The binder covers a patch of a cytoplasmic protein from Actinomycetes where two loops lie beside a stretch of β-sheet. One loop presents a proline and a phenylalanine, and the other a run of histidine, methionine, asparagine and lysine. The strands add an isoleucine, a leucine and a tryptophan.

Target sequence: MDREQLQEYATASAEDLPGSELTYPFGDNCDVWKVRGKIFMLQTQIAGEPIVVLKATPCDAMALRQEHADISAGYHMNKKHWITIHPDGDVDADLLDELVTDSYLLVVERLPSAQQETLAHVPRRSLTKHQPVRGQEGCRAQGNPQ

Starting design, a 63-residue minibinder: MSDRAISEIVERQIRLQGVRLSGADKREVRQILLRYLAVFPEEDVNLEELARHYALELYRRSQ

Predicted structure:
């Protein structure tokens, strides 16, 4: 994704997610996306470079950073659970949509059941070229069921 | 997060980076950390990285 497309495509993905809400806690410099008050995506800049910051499992975060030069640890966030997507790399629109949706679902699954029931169902994205590690419940699962 | 825990993080980063900050600059770093905690849950923020970043920025600004 080039510098003009990255945040535009991330916004388009986030807008379609049930209960998503865009907030501006630092004014126009950082867009913070929430579902039921919980953050699942940030959009900001590092020295003028547009970035997208997303939640991921520790296992996926590690694998994604190894596989993609344009994915680094979460900017100013917990590096085990957050990733940063940079422009001008090999992350395409399909992968970006998957990562945004996955971040949203990670946050929703931690909500109280009553709050989860207020949200329209979102199916998981499963692409034929998706890496098995991210599509497996192997390294870390909900509530740590081994 | 207690006020003491935040102050300890700021003082630790000042020491690790080998910089000197005025009392006013130390308070400014603390206020920045508090602003992030008002927006983001503690478990989602890297407070040590934030403290390091802004301690260095304020030190450079004062040179």
């Amino acid at each position: 994704m080039d510098r003009e497309q990255l945040q535009e495509y991330a916004t388009a993905s986030a807008e379609d997610l049930p209960g998503s809400e865009l907030t501006y806690p630092f004014g126009d410099n950082c867009d913070v996306w929430k579902v039921r008050g919980k953050i699942f995506m940030l959009q900001t800049q590092i020295a003028g470079e547009p970035i997208v910051v997303l939640k991921a499992t520790p296992c996926d975060a590690m694998a994604l950073r190894q596989e993609h030069a344009d994915i680094s640890a979460g900017y100013h966030m917990n590096k085990k659970h957050w990733i940063t997507i940079h422009p001008d790399g090999d992350v395409d629109a399909d992968l970006l949509d998957e990562l945004v949706t996955d971040s949203y679902l990670l946050v929703v699954e931690r909500l109280p059941s009553a709050q989860q029931e207020t949200l329209a169902h979102v199916p998981r994205r499963s692409l034929t070229k998706h890496q098995p590690v991210r599509g497996q419940e192997g390294c870390r699962a909900q509530g740590n069921p081994q | 997060m207690s006020d003491r825990a935040i102050s300890e993080i700021v003082e630790r980063q000042i020491r690790l980076q080998g910089v000197r900050l005025s009392g006013a600059d130390k308070r400014e770093v603390r206020q920045i950390l508090l602003r992030y905690l008002a927006v983001f849950p503690e478990e989602d923020v890297n407070l040590e990285e934030l403290a390091r970043h802004y301690a260095l920025e304020l030190y450079r600004r004062s040179q």

All structures here are computed, and statements about binding describe how good the predicted interface looks, with no experiment behind them.

In the starting design, Arg35, Tyr36 and Val39 of the binder's second helix gather around target Phe26. The following binder loop lays Phe40 on a hydrophobic patch, then runs along target His76 to Asn78, forming backbone hydrogen bonds. From the third helix, Glu49, Leu50 and His53 surround target His76. Each step makes a substitution in the template, the best design so far, and is judged against it.

## Step 1: Phe40Ile

Binder Phe40, just past the second helix, touches target Phe26, Ile39, Leu42 and Met77. Replacing it with isoleucine is predicted to strengthen binding, and the variant becomes the template.

Ile40 keeps only target Phe26 and Met77, while binder Asn46 gains contact with target His76. A less bulky side chain may let the binder loop settle more closely, which could outweigh the lost reach to the strands.

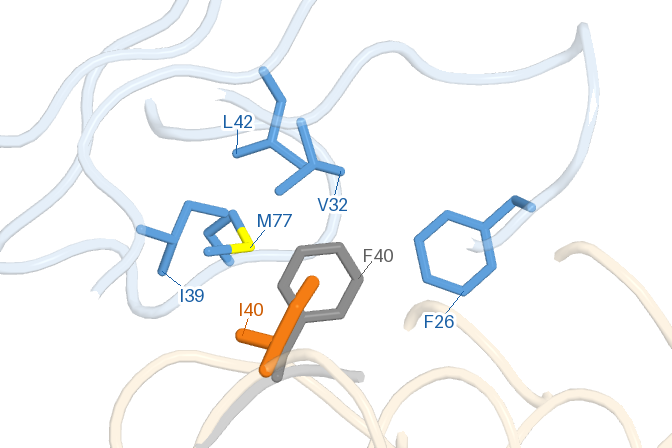
Phe40Ile, with the old side chain in gray, the new one in orange, and target Phe26, Val32, Ile39, Leu42 and Met77 in blue. Throughout, dashed lines are the polar contacts of just the one model drawn; some don't hold up in repeat predictions, and the text doesn't count them.

## Step 2: Ile40Val

Valine takes one carbon off binder Ile40, which rests against target Phe26 and Met77. Predicted affinity falls sharply, so isoleucine stays.

Val40 touches target Ile39 and Met77 but loses Phe26. The position seems to want an intermediate size, more compact than phenylalanine yet long enough to bridge the two target loops.

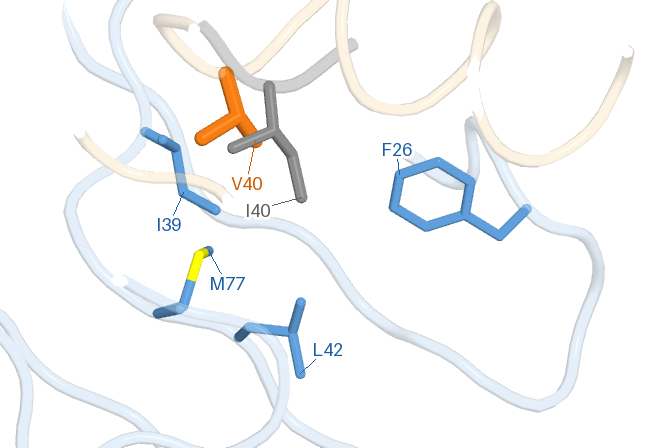
Ile40Val beside target Phe26, Ile39, Leu42 and Met77.

## Step 3: Tyr36Lys

On the second helix, binder Tyr36 leans on target Phe26. A lysine here is expected to enhance affinity and is carried forward, making the template Tyr36Lys/Phe40Ile.

Lys36 still meets Phe26, although binder Arg35 no longer does. Lysine's flexible hydrocarbon stem may fit against the ring more easily than a rigid aromatic group, and its charge could interact favorably with the ring face. The contacts alone do not settle the reason.

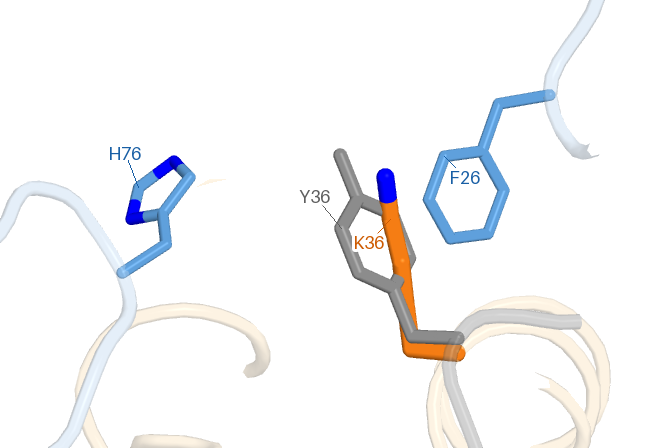
Tyr36Lys with target Phe26 and His76.

## Step 4: Val39Trp

Binder Val39, at the end of the second helix, sits against target Pro25 and Phe26. The tryptophan variant is a much poorer predicted binder and is set aside.

Trp39 touches the same residues, and binder Ile40 picks up target Ile39, so no lost contact accounts for the drop. The large indole may be hard to accommodate where the helix approaches the target loop.

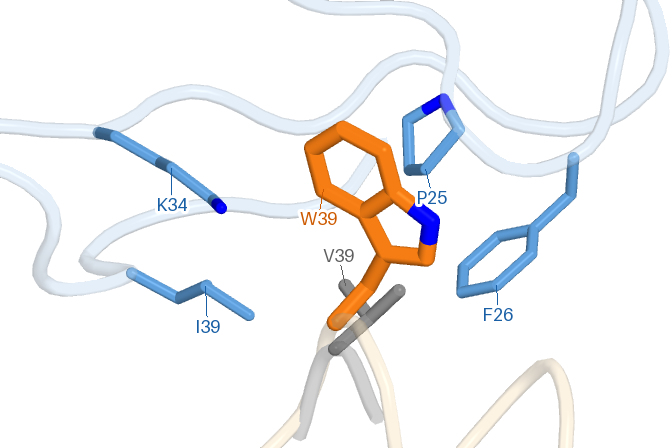
Val39Trp among target Pro25, Phe26, Lys34 and Ile39.

## Step 5: Glu49Tyr

Binder Glu49, on the third helix, lies against target His76, hydrogen-bonds to its backbone and side chain, and forms a salt bridge with target Lys79. Tyrosine in its place is predicted to be strongly deleterious, and the template keeps glutamate.

The variant cannot be placed reliably on the target, so its contacts are unknown. Trading a carboxylate for a bulky neutral ring probably removes an important polar anchor.

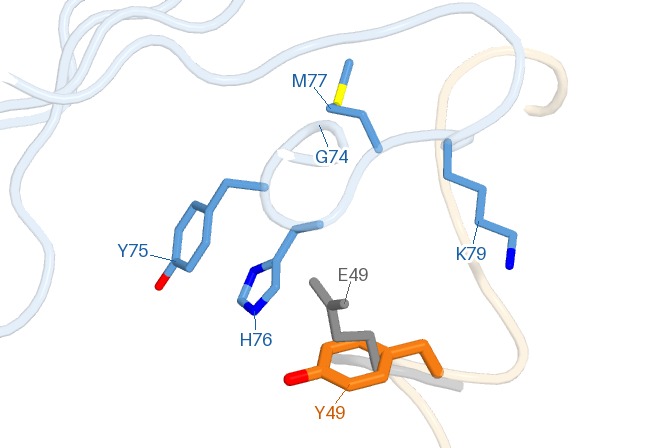
Glu49Tyr next to target Gly74, Tyr75, His76, Met77 and Lys79.

## Step 6: Glu49Lys

Lysine reverses the charge of binder Glu49, the partner of target His76 and Lys79. This is predicted to weaken binding greatly and is not kept.

Again the modelled arrangement is too uncertain to read. Lysine cannot accept hydrogen bonds as glutamate does, and it would likely repel target Lys79.

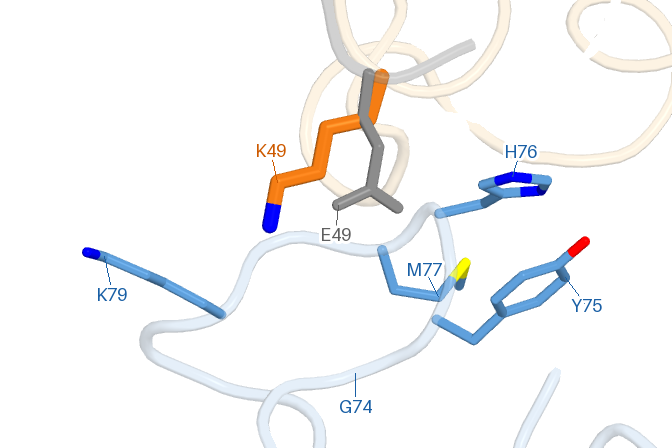
Glu49Lys with the target loop that carries His76, Met77 and Lys79.

## Step 7: Leu50Arg

Binder Leu50 offers target His76 a nonpolar surface on the third helix. With arginine there, predicted affinity falls steeply, leaving the template unchanged.

Arg50 stays in contact with His76 and even adds a hydrogen bond to its backbone. That bond presumably does not repay the cost of confining a long, charged side chain at a site suited to hydrocarbon.

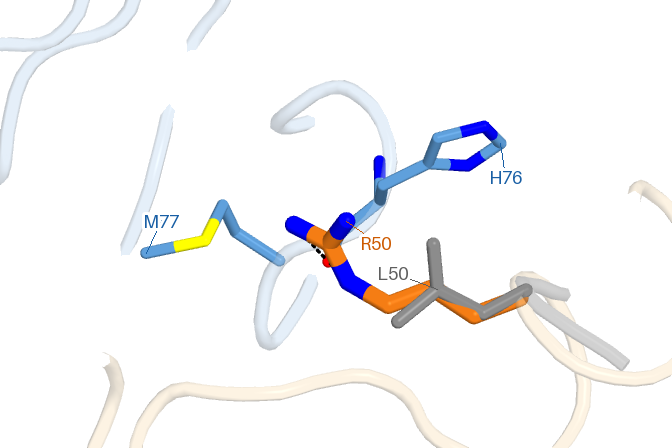
Leu50Arg near target His76 and Met77.

## Step 8: His53Leu

A helical turn further on, binder His53 also touches target His76. Substituting leucine is expected to reduce affinity substantially, so the template stands.

Leu53 only grazes His76, and binder Glu49 loses its hydrogen bond to that side chain. A purely nonpolar group appears to be a poor partner for this side of the target's imidazole ring.

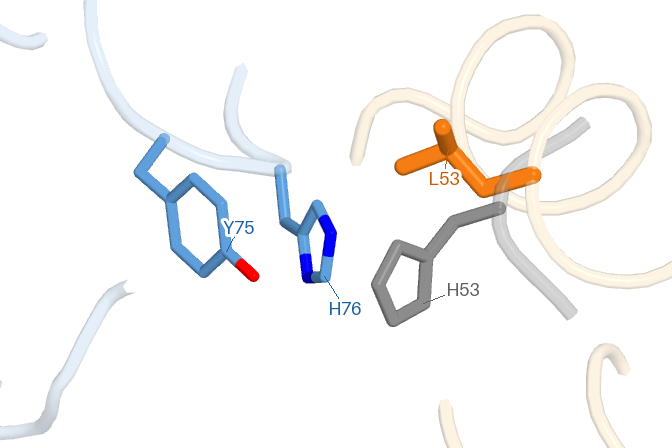
His53Leu alongside target Tyr75 and His76.

## Step 9: Lys36Phe

Phenylalanine puts an aromatic ring back where binder Lys36 meets target Phe26. The result is a far poorer predicted binder, and lysine remains.

Phe36 touches Phe26, and binder Arg35 now contacts that ring and hydrogen-bonds to the backbone of target Pro25. However, binder Val39 leaves Pro25 and Phe26 for target Lys34, and binder Ile40 also loses Phe26. The rigid ring seems to shift the helix and break up the hydrophobic cluster. Both aromatic residues tried here rank below lysine.

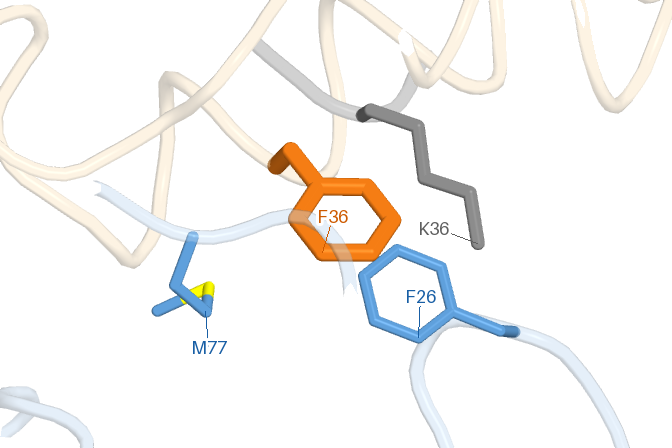
Lys36Phe with target Phe26 and Met77.

## Step 10: Leu50Thr

Binder Leu50, resting on target His76, is exchanged for the smaller, polar threonine. The substitution is predicted to weaken binding and is dropped.

Thr50 makes only marginal contact with His76, and the hydrogen bond from binder Glu49 to the histidine side chain disappears. Threonine may offer too little nonpolar surface to support the ring.

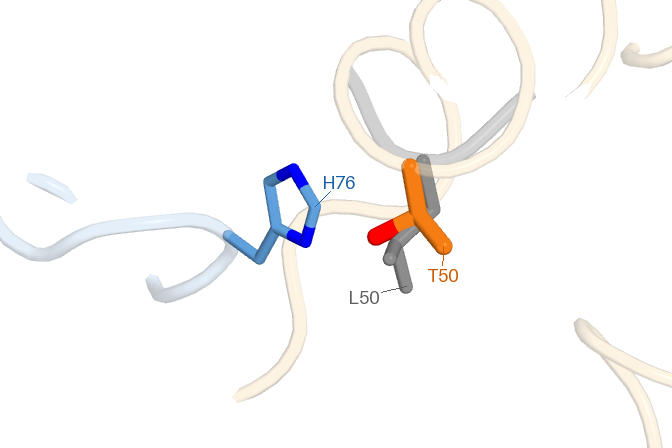
Leu50Thr and target His76.

## Step 11: Glu49Asn

Asparagine shortens and neutralizes binder Glu49, which engages both His76 and Lys79 of the target. Predicted affinity falls, though less than with tyrosine or lysine, and glutamate is retained.

Asn49 still touches His76 and hydrogen-bonds to its side chain, but the bond to the backbone and the salt bridge are gone. A small polar residue apparently preserves the fit while giving up the benefit of a negative charge.

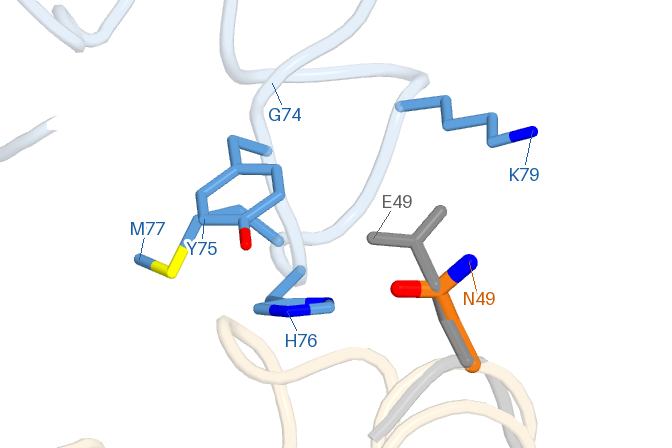
Glu49Asn by target Gly74, Tyr75, His76, Met77 and Lys79.

## Step 12: Ile40Val

Valine again replaces binder Ile40 between target Phe26 and Met77, this time in a template containing Lys36. It is predicted to be strongly deleterious, and isoleucine is kept.

As in step 2, Val40 reaches target Ile39 and Met77 and lets go of Phe26. The repeat suggests that this contact matters whether binder position 36 holds tyrosine or lysine.

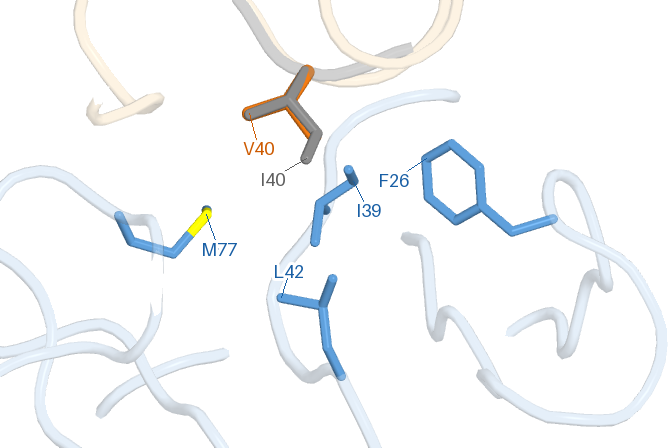
Ile40Val with target Phe26, Ile39, Leu42 and Met77 around it.

## Step 13: Leu50Val

Valine gives binder position 50 a shorter hydrocarbon than the leucine that touches target His76. Predicted affinity rises, and the template becomes Tyr36Lys/Phe40Ile/Leu50Val.

Val50 maintains the His76 contact, and binder Arg35 touches target Phe26 in this model. Binder Glu49 loses its hydrogen bond to the His76 side chain, so that loss alone is unlikely to explain steps 8 and 10. Valine has nearly the shape of threonine, with a methyl in place of the hydroxyl, which points to a preference for a compact, fully nonpolar residue.

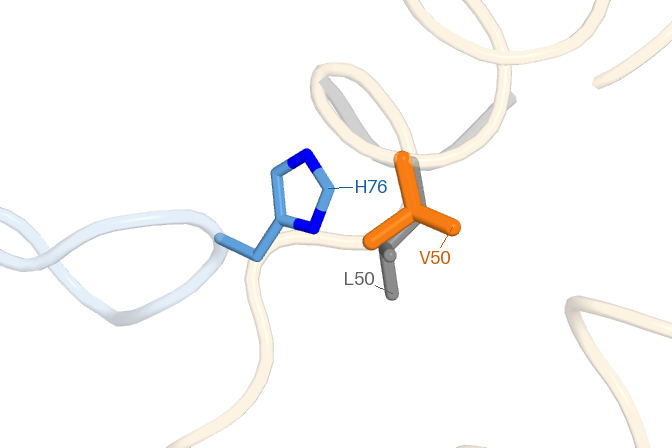
Leu50Val beside target His76.

## Step 14: His53Asp

Binder His53 touches target His76 without hydrogen-bonding to it. Aspartate at this position is predicted to be beneficial and joins the template.

Asp53 keeps the contact and adds a hydrogen bond to His76. A carboxylate is a good acceptor for an imidazole NH, which plausibly explains why aspartate ranks above histidine, and leucine, with no polar group, far below it.

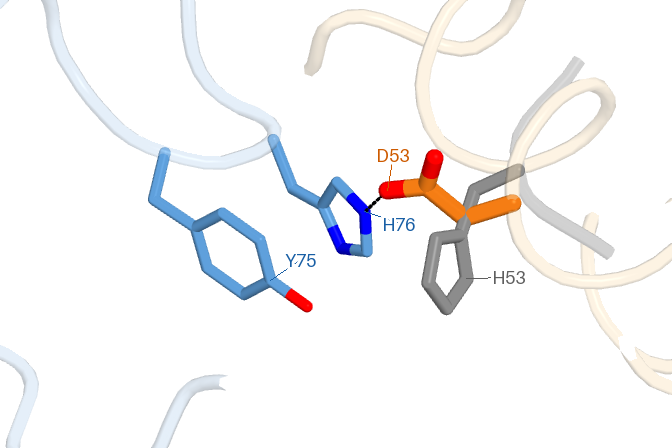
His53Asp with target Tyr75 and His76.

## Step 15: Glu49Asp

In the current template, binder Glu49 touches target His76, hydrogen-bonds to its backbone and pairs with target Lys79. Shortening it to aspartate is predicted to be neutral, so glutamate stays.

Asp49 loses the hydrogen bond but holds both the His76 contact and the salt bridge. Taken with the other substitutions here, this suggests that negative charge matters more than exact length.

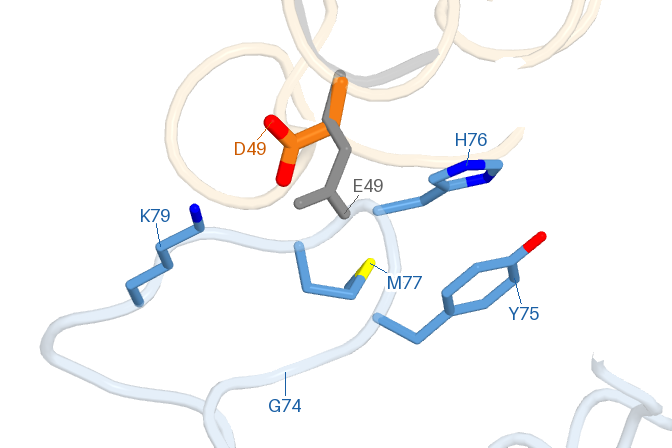
Glu49Asp near target Gly74, Tyr75, His76, Met77 and Lys79.

## Step 16: Asp25Glu

Binder Asp25 lies early in the second helix and has no consistent contact with the target. Lengthening it to glutamate leaves predicted affinity essentially unchanged, and the substitution is not adopted.

Glu25 finds no lasting partner on the target either. A change that preserves charge away from the interface probably has little to act on.

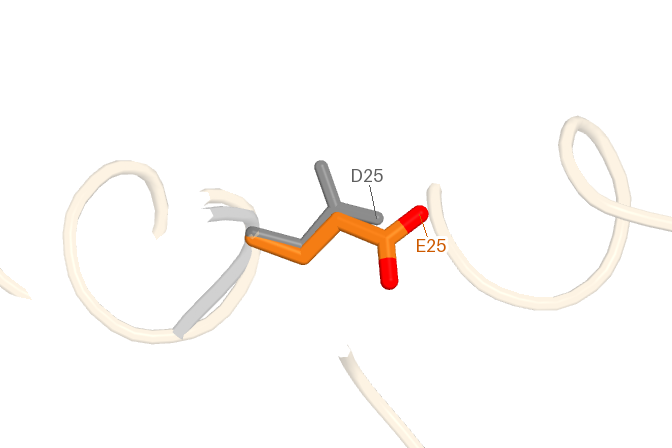
Asp25Glu, with no target residue close enough to be drawn.

## The best design and what the predictions favor

The best design of the series is Tyr36Lys/Phe40Ile/Leu50Val/His53Asp. It is a far better predicted binder than the starting design, and its interface is modelled with confidence.

Final sequence: MSDRAISEIVERQIRLQGVRLSGADKREVRQILLRKLAVIPEEDVNLEEVARDYALELYRRSQ

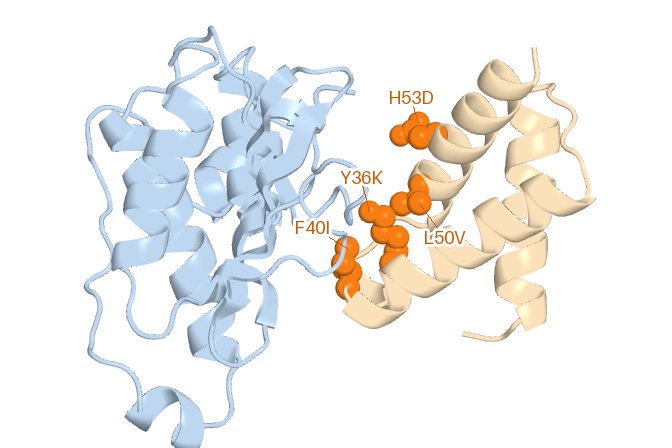
The whole final complex, with the target in pale blue, the binder in pale orange and the side chains that differ from the start as orange spheres.

Around target Phe26, the predictions favor flexible or moderately sized side chains on the binder: lysine at 36, valine at 39 and isoleucine at 40, the last bridging to target Met77. Aromatic residues rank lower at all three positions, and valine appears too short at 40.

In the middle of the interface, the binder's backbone hydrogen-bonds to target Asn78 through Glu43 and Asp44, and to target His76 through Asn46. Binder Asp44 also hydrogen-bonds to target Trp82. These contacts appear in both the starting and final models, but the side-chain preferences there are untested.

Around target His76, the predictions favor an acidic residue at binder position 49 to pair with target Lys79, a compact hydrocarbon such as valine at 50, and a hydrogen-bond acceptor such as aspartate at 53. They argue against removing or reversing the charge at 49, placing a polar or charged residue at 50, or using a nonpolar one such as leucine at 53.